Researcher: This site on a DUF4251 domain-containing protein from Cytophagales mixes exposed aromatic and methionine side chains with charged groups. How does a nanobody cover the greasy parts without stranding polar groups that would otherwise be in water?

The target sequence is: MKKYLFTLLVACISFSGFAQAPKGYNTYHNQRFDFCVLYPHIFTKGMAPANGDGRSFMMANKAGRLLTFGSWQMPGRGLKKDYAMAQEGKKVTYKALFKNSYVVSGWDKERIFYQKTVLRKDLLITVYFDYLPSEKKRFDKIIATVTKSFPTCNK

The starting nanobody is: EVQLVESGGGLVQPGGSLRLSCAASGSIRRILSAAWYRQAPGKGRELVAGIDDDGILTYADSVKGRFTISRDNAKNTLYLQMNSLRPEDTAVYYCAFLLRVREFGVGMQYWGQGTLVTVSS

This is the structural model for those sequences.
Amino acid sequence: MKKYLFTLLVACISFSGFAQAPKGYNTYHNQRFDFCVLYPHIFTKGMAPANGDGRSFMMANKAGRLLTFGSWQMPGRGLKKDYAMAQEGKKVTYKALFKNSYVVSGWDKERIFYQKTVLRKDLLITVYFDYLPSEKKRFDKIIATVTKSFPTCNK
Amino acid sequence: EVQLVESGGGLVQPGGSLRLSCAASGSIRRILSAAWYRQAPGKGRELVAGIDDDGILTYADSVKGRFTISRDNAKNTLYLQMNSLRPEDTAVYYCAFLLRVREFGVGMQYWGQGTLVTVSS
């Protein structure tokens, strides 16, 4: 009885970390577009758009930010054109285009940016980061954690 | 902070004309794409006309030859000239912009609240 109860409790505790956010992170689930993003627990929640398309999360001093949202593909826009748009007016240091996603990163003026966008049917789902260079070490870890499970939080 | 203000809707007889306007305001860095959608009662929202940053136009088949989309980049304003209106054009018309705001270097989609067009004799 106790042995099976302990075993069941350990199994429940060891239940996939995919059901629970990693330590130091909260989960944002967007009901309108059904996507999920991890964000640092200590970030202040930013503006929530009235239509429910996404949300922003930021450091209290605004030195670094995470923005996530879904959008419908507009006329004449596909993943490849959206990928080109993500590079426009920026100093791109890394870019990669895949069948249903892309990554672009580099500099937007004095801030470092990183964008990952995923195509799901006619929906584009985006996570975007920008931050001051002083925050690069922090954001390298945040980006790795968030993008590993984006856009499903591994569900 | 970005706001879309639609105007120009109203009641019109079949065969009449209306011009819709949609003005975007706020800290806009660049407009990437713009479109008009409409939604009739009991139906889904459908594309009416669109224009991208290269000036390429798209029209729904049902409005080709009757509607003309245009934009004024200096005023951040989108227009829809609707001629030869029909009862089936009755709908709430929505503008949508894909734009980059000053705060973020990413293109985001914004929608107006809609303007009602009623075509009835």

Modeller: Each candidate tests that balance by making one or two swaps in the parent, the best design so far. All structures and binding outcomes here are computed predictions, not assay measurements. Numbering runs sequentially along each chain, without an antibody scheme.

Researcher: Is the V106M variant, in CDR3, a weaker or stronger partner for the target?

Modeller: Apparently neither, in the prediction, so the parent stays. The binder's Val106 rests against the target's Phe69 and Tyr128, while methionine keeps only Phe69. Small gains and losses elsewhere seem to cancel.

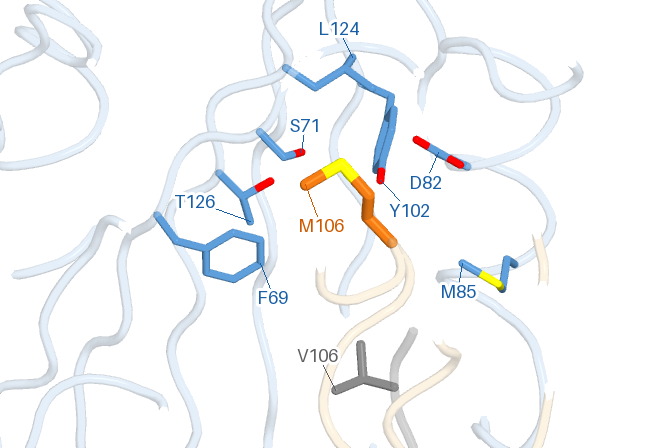
V106M near the target's Phe69 and Met85, with the old binder laid onto the new pose, the old side chain gray, the new one orange and target residues blue. Dashes in these pictures mark polar contacts in a single prediction; some don't hold up in repeat predictions, and the text doesn't count them.

Researcher: What does S33N, in CDR1, do to binding?

Modeller: It strengthens predicted binding, and this candidate becomes the parent. Serine lies against the target's Met74 and Arg77. Asparagine keeps both contacts and adds a hydrogen bond to the backbone of the target's Pro75. Its longer amide probably reaches a carbonyl that the serine leaves unpaired.

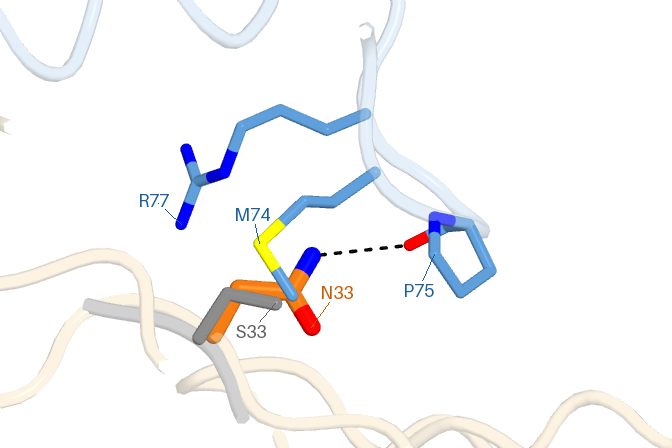
S33N beside the target's Met74, Pro75 and Arg77.

Researcher: Do A34T in CDR1 and F104Y in CDR3 together improve complementarity at the interface?

Modeller: Yes, predicted binding improves, and both carry forward. Binder position 34 only grazes the target's Met74 either way. Tyrosine, like phenylalanine, lies against the target's Arg65 and Leu67, and its hydroxyl may suit that partly polar surface. The binder's Asn33 also gains a hydrogen bond to the target's Arg77. Neither swap can be credited alone.

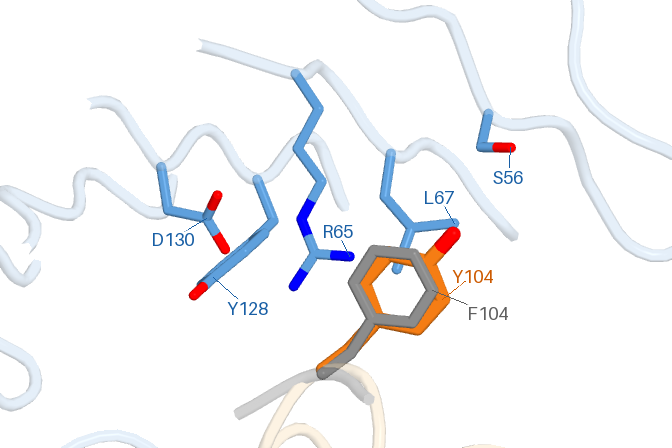
F104Y among the target's Arg65, Leu67, Tyr128 and Asp130.

Researcher: Is the F97W variant, in CDR3, a weaker or stronger partner?

Modeller: Weaker, the model suggests, so it is dropped. Phenylalanine only brushes the target's Met74, and tryptophan makes no lasting contact. The binder's Asn33 loses its bond to the target's Arg77, so the bigger ring may disturb how the loops sit.

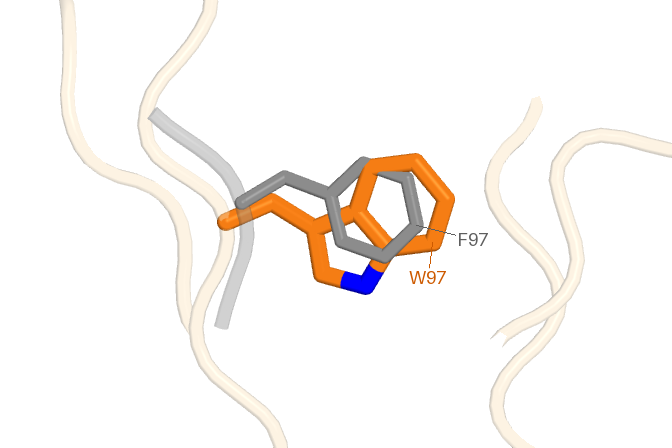
F97W, with no target residue close enough to draw.

Researcher: What does G105N, also in CDR3, do to binding?

Modeller: It strengthens binding in the model, giving a new parent. Glycine hardly reaches the target's Lys90. With asparagine, the binder's backbone hydrogen-bonds to that lysine, and the residue nestles against both Lys90 and the target's Asp108, hydrogen-bonding to the latter too. A neutral amide plausibly fits well between opposite charges. Next door, the binder's Tyr104 picks up the target's Tyr128.

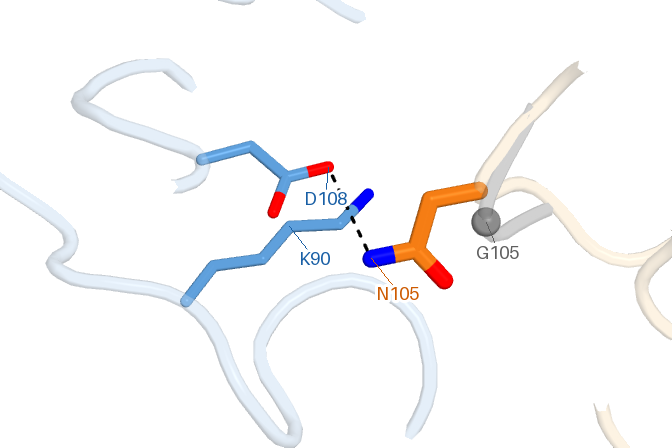
G105N beside the target's Lys90 and Asp108.

Researcher: Does N33W improve complementarity?

Modeller: No, predicted binding worsens, and asparagine stays. Tryptophan still covers the target's Met74 and Arg77, but the hydrogen bonds from this position to Pro75 and Arg77 vanish. The binder's Asp53 also loses its salt bridges to the target's Arg77 and Lys81. Bulk seems a poor trade for that polar network.

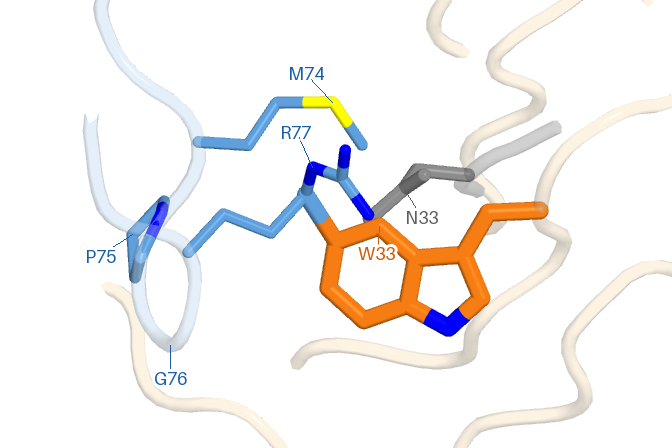
N33W beside the target's Met74, Pro75, Gly76 and Arg77.

Researcher: Is the A35I variant, in CDR1, a weaker or stronger partner?

Modeller: Weaker, by the prediction, so the parent stands. Alanine skims the target's Met74 and Pro75, whereas isoleucine presses on Gln73 and Met74. Meanwhile, the binder's Asn33 loses hold of the target's Arg77. The branched side chain may gain its contact by nudging a better one out of place.

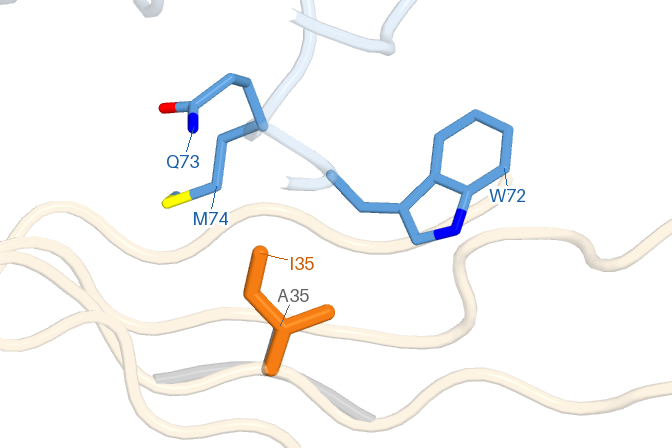
A35I near the target's Trp72, Gln73 and Met74, with the old binder laid onto the new pose.

Researcher: What do R30Y in CDR1 and Y110E in CDR3 do to binding?

Modeller: They weaken predicted binding greatly, and neither is kept. The binder's Arg30 forms a salt bridge with the target's Glu88, while tyrosine finds no stable partner. Binder position 110 stays at the fringe of the target's Asn51. The lost charge pair is the obvious suspect, but the added glutamate could contribute.

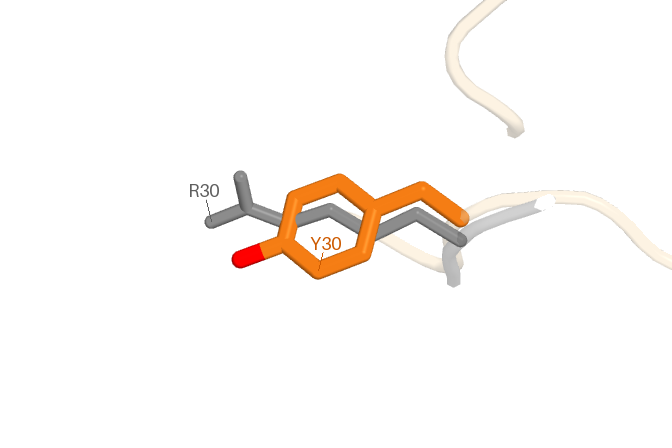
R30Y, with the old binder laid onto the new pose and no target residue close enough to draw.

Researcher: Does D52I, in CDR2, improve complementarity?

Modeller: No, modelled binding worsens, so aspartate remains. It makes only glancing contact with the target's Pro75 and Gly76. Isoleucine settles onto Pro75, but the binder's Asp54 loses its salt bridge to the target's Lys81. An acidic loop probably serves this basic patch better than extra hydrophobic contact does.

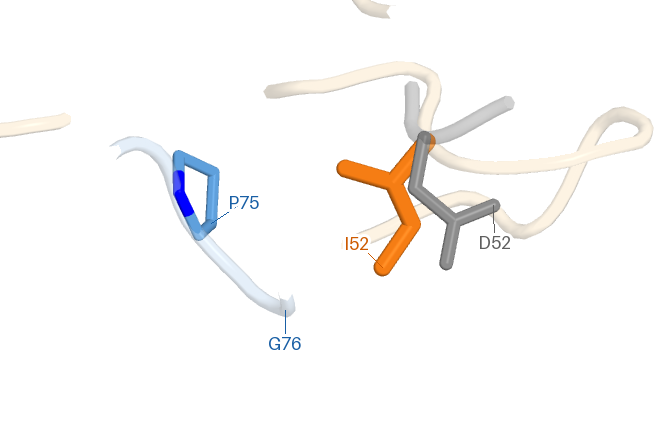
D52I beside the target's Pro75 and Gly76.

Researcher: Is the M108I variant, in CDR3, a weaker or stronger partner?

Modeller: Apparently neither, as modelled, and the parent is unchanged. Both side chains lean on the target's Phe69, which suggests that this ring accepts more than one shape of hydrophobic neighbour.

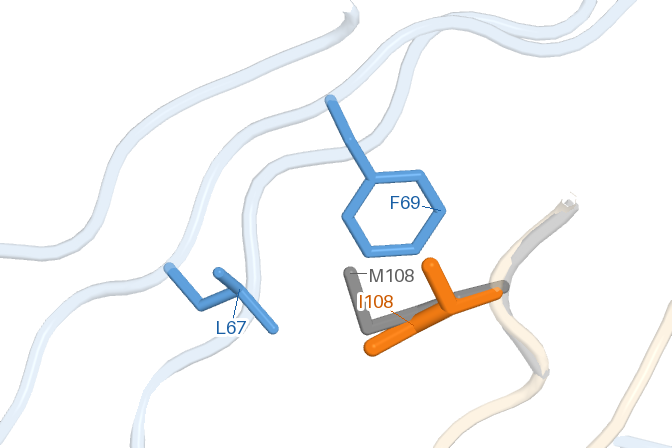
M108I beside the target's Leu67 and Phe69.

Researcher: What do V106T and Q109A, both in CDR3, do to binding?

Modeller: They weaken predicted binding and are discarded. Threonine keeps the target's Phe69 but trades Tyr128 for a hydrogen bond to Asp82. Glutamine lies along the target's Ser71 and Trp72 and bonds to the Trp72 backbone. Alanine gives up Ser71, touches Gln73 and holds Trp72 through a backbone-to-backbone bond. The pose shifts, and the binder's Asn33 loses both hydrogen bonds. Either swap could be responsible.

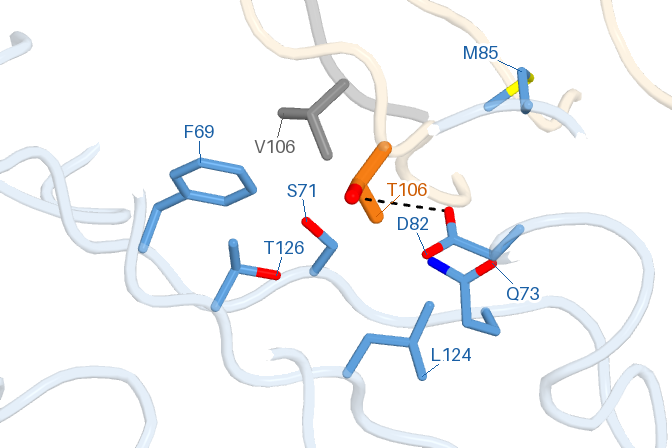
V106T near the target's Phe69, Asp82 and Met85, with the old binder laid onto the new pose.

Researcher: Does N33F improve complementarity?

Modeller: No, computed binding worsens, so it is set aside. Like tryptophan, phenylalanine covers the target's Met74 and Arg77 without asparagine's hydrogen bonds, and the binder's Asp53 again loses both salt bridges. Two rings with the same effect suggest that this position needs a compact polar group.

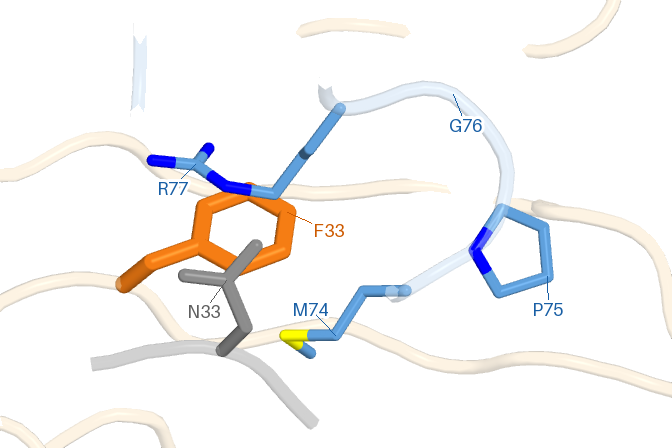
N33F beside the target's Met74, Pro75, Gly76 and Arg77.

Researcher: Is the Q109D variant a weaker or stronger partner?

Modeller: Weaker, the prediction says, so glutamine stays. Aspartate keeps the target's Ser71 and the bond to the Trp72 backbone, stops packing against Trp72, and forms a salt bridge with Arg77. But the binder's Asn33 and Asp53 both lose that arginine. The new charge appears to compete for a residue that is already well paired.

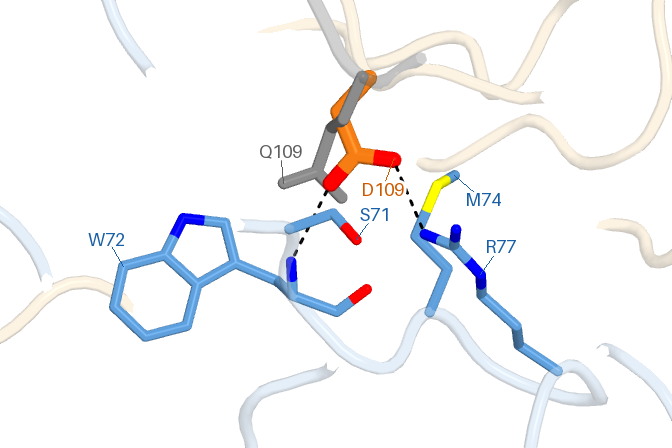
Q109D among the target's Ser71, Trp72, Met74 and Arg77.

Researcher: What does F97I do to binding?

Modeller: It weakens predicted binding and is not kept. Isoleucine loses even the faint contact with the target's Met74, and the binder's Asn105 no longer bonds to the target's Asp108. Since larger and smaller replacements both fare worse, the binder's Phe97 may be supporting the shape of its loops.

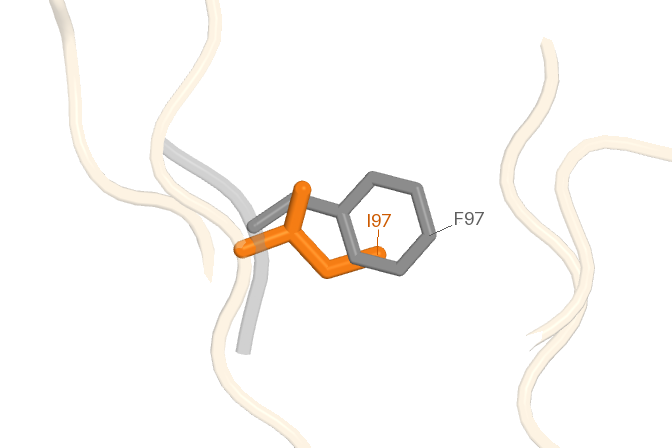
F97I, with no target residue close enough to draw.

Researcher: Do A35Y and V106A together improve complementarity?

Modeller: No, predicted binding is far worse, and the parent stands. The model finds no reliable placement for the binder, so there are no new contacts to read. Tyrosine may crowd the target's Met74 and Pro75, and alanine offers less than valine to the target's Phe69 and Tyr128, but both explanations are conjecture.

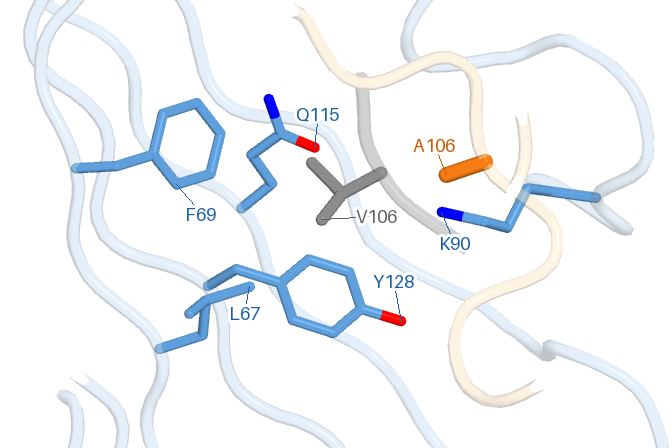
V106A with the target's Phe69, Lys90 and Tyr128, in an uncertain pose.

Researcher: Is the L32A variant, in CDR1, a weaker or stronger partner?

Modeller: Weaker, as computed, so leucine remains. It only grazes the target's Arg77 and Met85, while alanine sits against Met85. The binder's Asp53 loses Met85 and ends up near the target's Glu88, a like charge. Leucine may act as a spacer that keeps those acids apart.

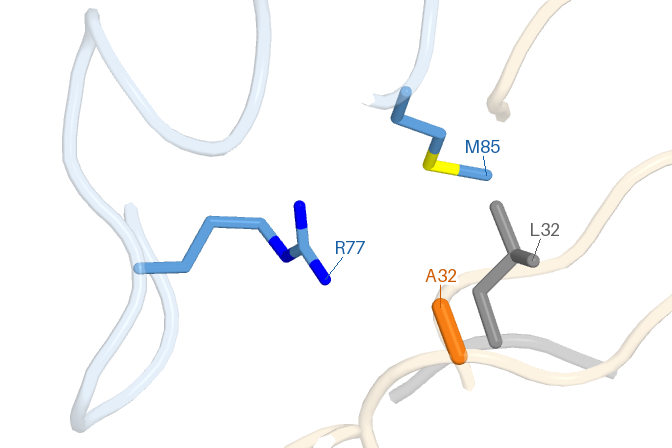
L32A beside the target's Arg77 and Met85.

Researcher: What does L98R, in CDR3, do to binding?

Modeller: It weakens binding in the model and is dropped. Leucine rests against the target's Arg77. Arginine instead hydrogen-bonds to the target's Ser71 and forms a salt bridge with Asp82, while the binder's Gln109 stops packing against the target's Trp72. The new bonds may not repay the cost of pulling a charge out of water into partly hydrophobic surroundings.

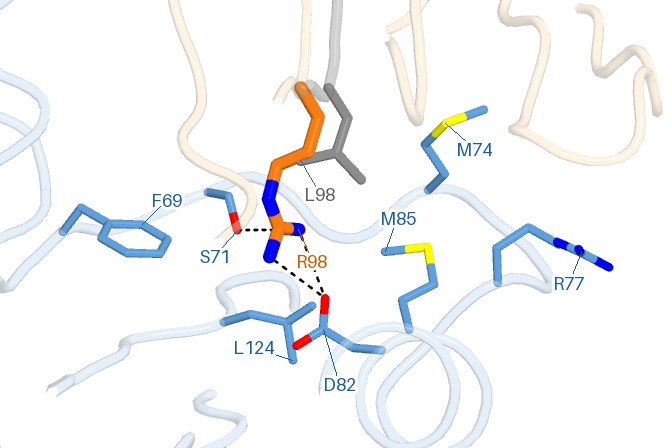
L98R among the target's Phe69, Ser71, Arg77, Asp82 and Met85.

Researcher: Does T34K improve complementarity?

Modeller: No, predicted binding worsens, and threonine stays. Both residues barely reach the target's Met74, and the contacts do not explain the decline.

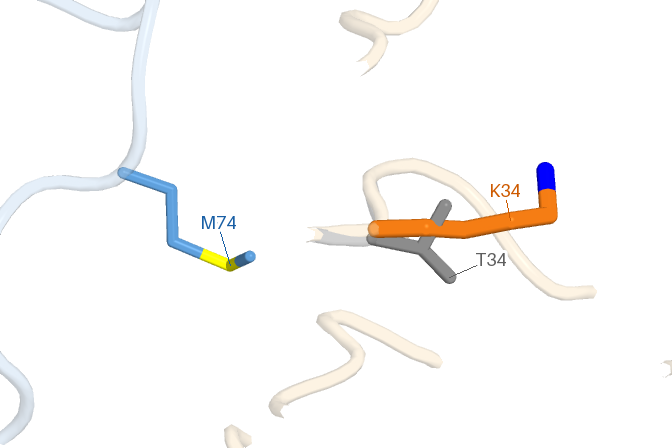
T34K near the target's Met74.

Researcher: Which design is best overall?

Modeller: The one carrying S33N, A34T, F104Y and G105N. It is predicted to bind far better than the start, with a confidently modelled interface.

Its sequence is: EVQLVESGGGLVQPGGSLRLSCAASGSIRRILNTAWYRQAPGKGRELVAGIDDDGILTYADSVKGRFTISRDNAKNTLYLQMNSLRPEDTAVYYCAFLLRVREYNVGMQYWGQGTLVTVSS

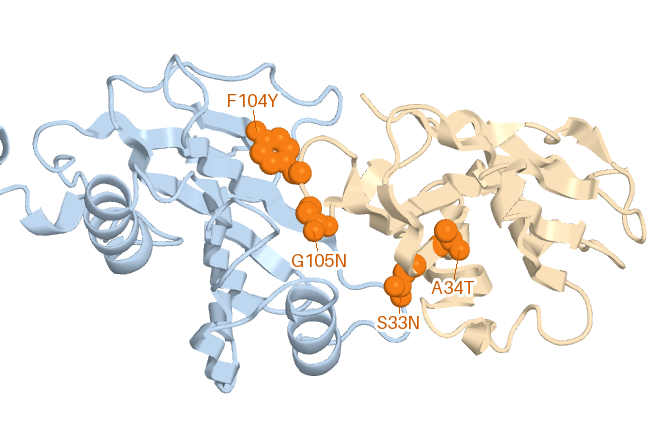
The whole final complex, with the target pale blue, the binder pale orange and side chains that differ from the start as orange spheres.

Researcher: What does this target want from a binder?

Modeller: The predictions favor a hydrophobic CDR3 contact flanked by well-placed polar groups. The binder's Tyr104, Val106 and Met108 cover the target's Leu67, Phe69 and Tyr128, with methionine tolerated at 106 and isoleucine at 108. The binder's Gln109 and Trp111 lie against the target's Trp72. The clearest single gains come from asparagines, at binder position 33 for the target's Pro75 backbone and Arg77, and at 105 for its Lys90 and Asp108.

They also favor keeping the binder's Asp53 and Asp54 opposite the target's Arg77 and Lys81, and its Arg30 opposite Glu88. Binder position 35 is best left small, and Leu32, Thr34, Asp52 and Phe97 are worth retaining despite their slight contact. The swaps to avoid are aromatic rings at 33, arginine at 98 and aspartate at 109. Here, a new contact tends to lower predicted binding when it displaces the existing partners of the target's Arg77.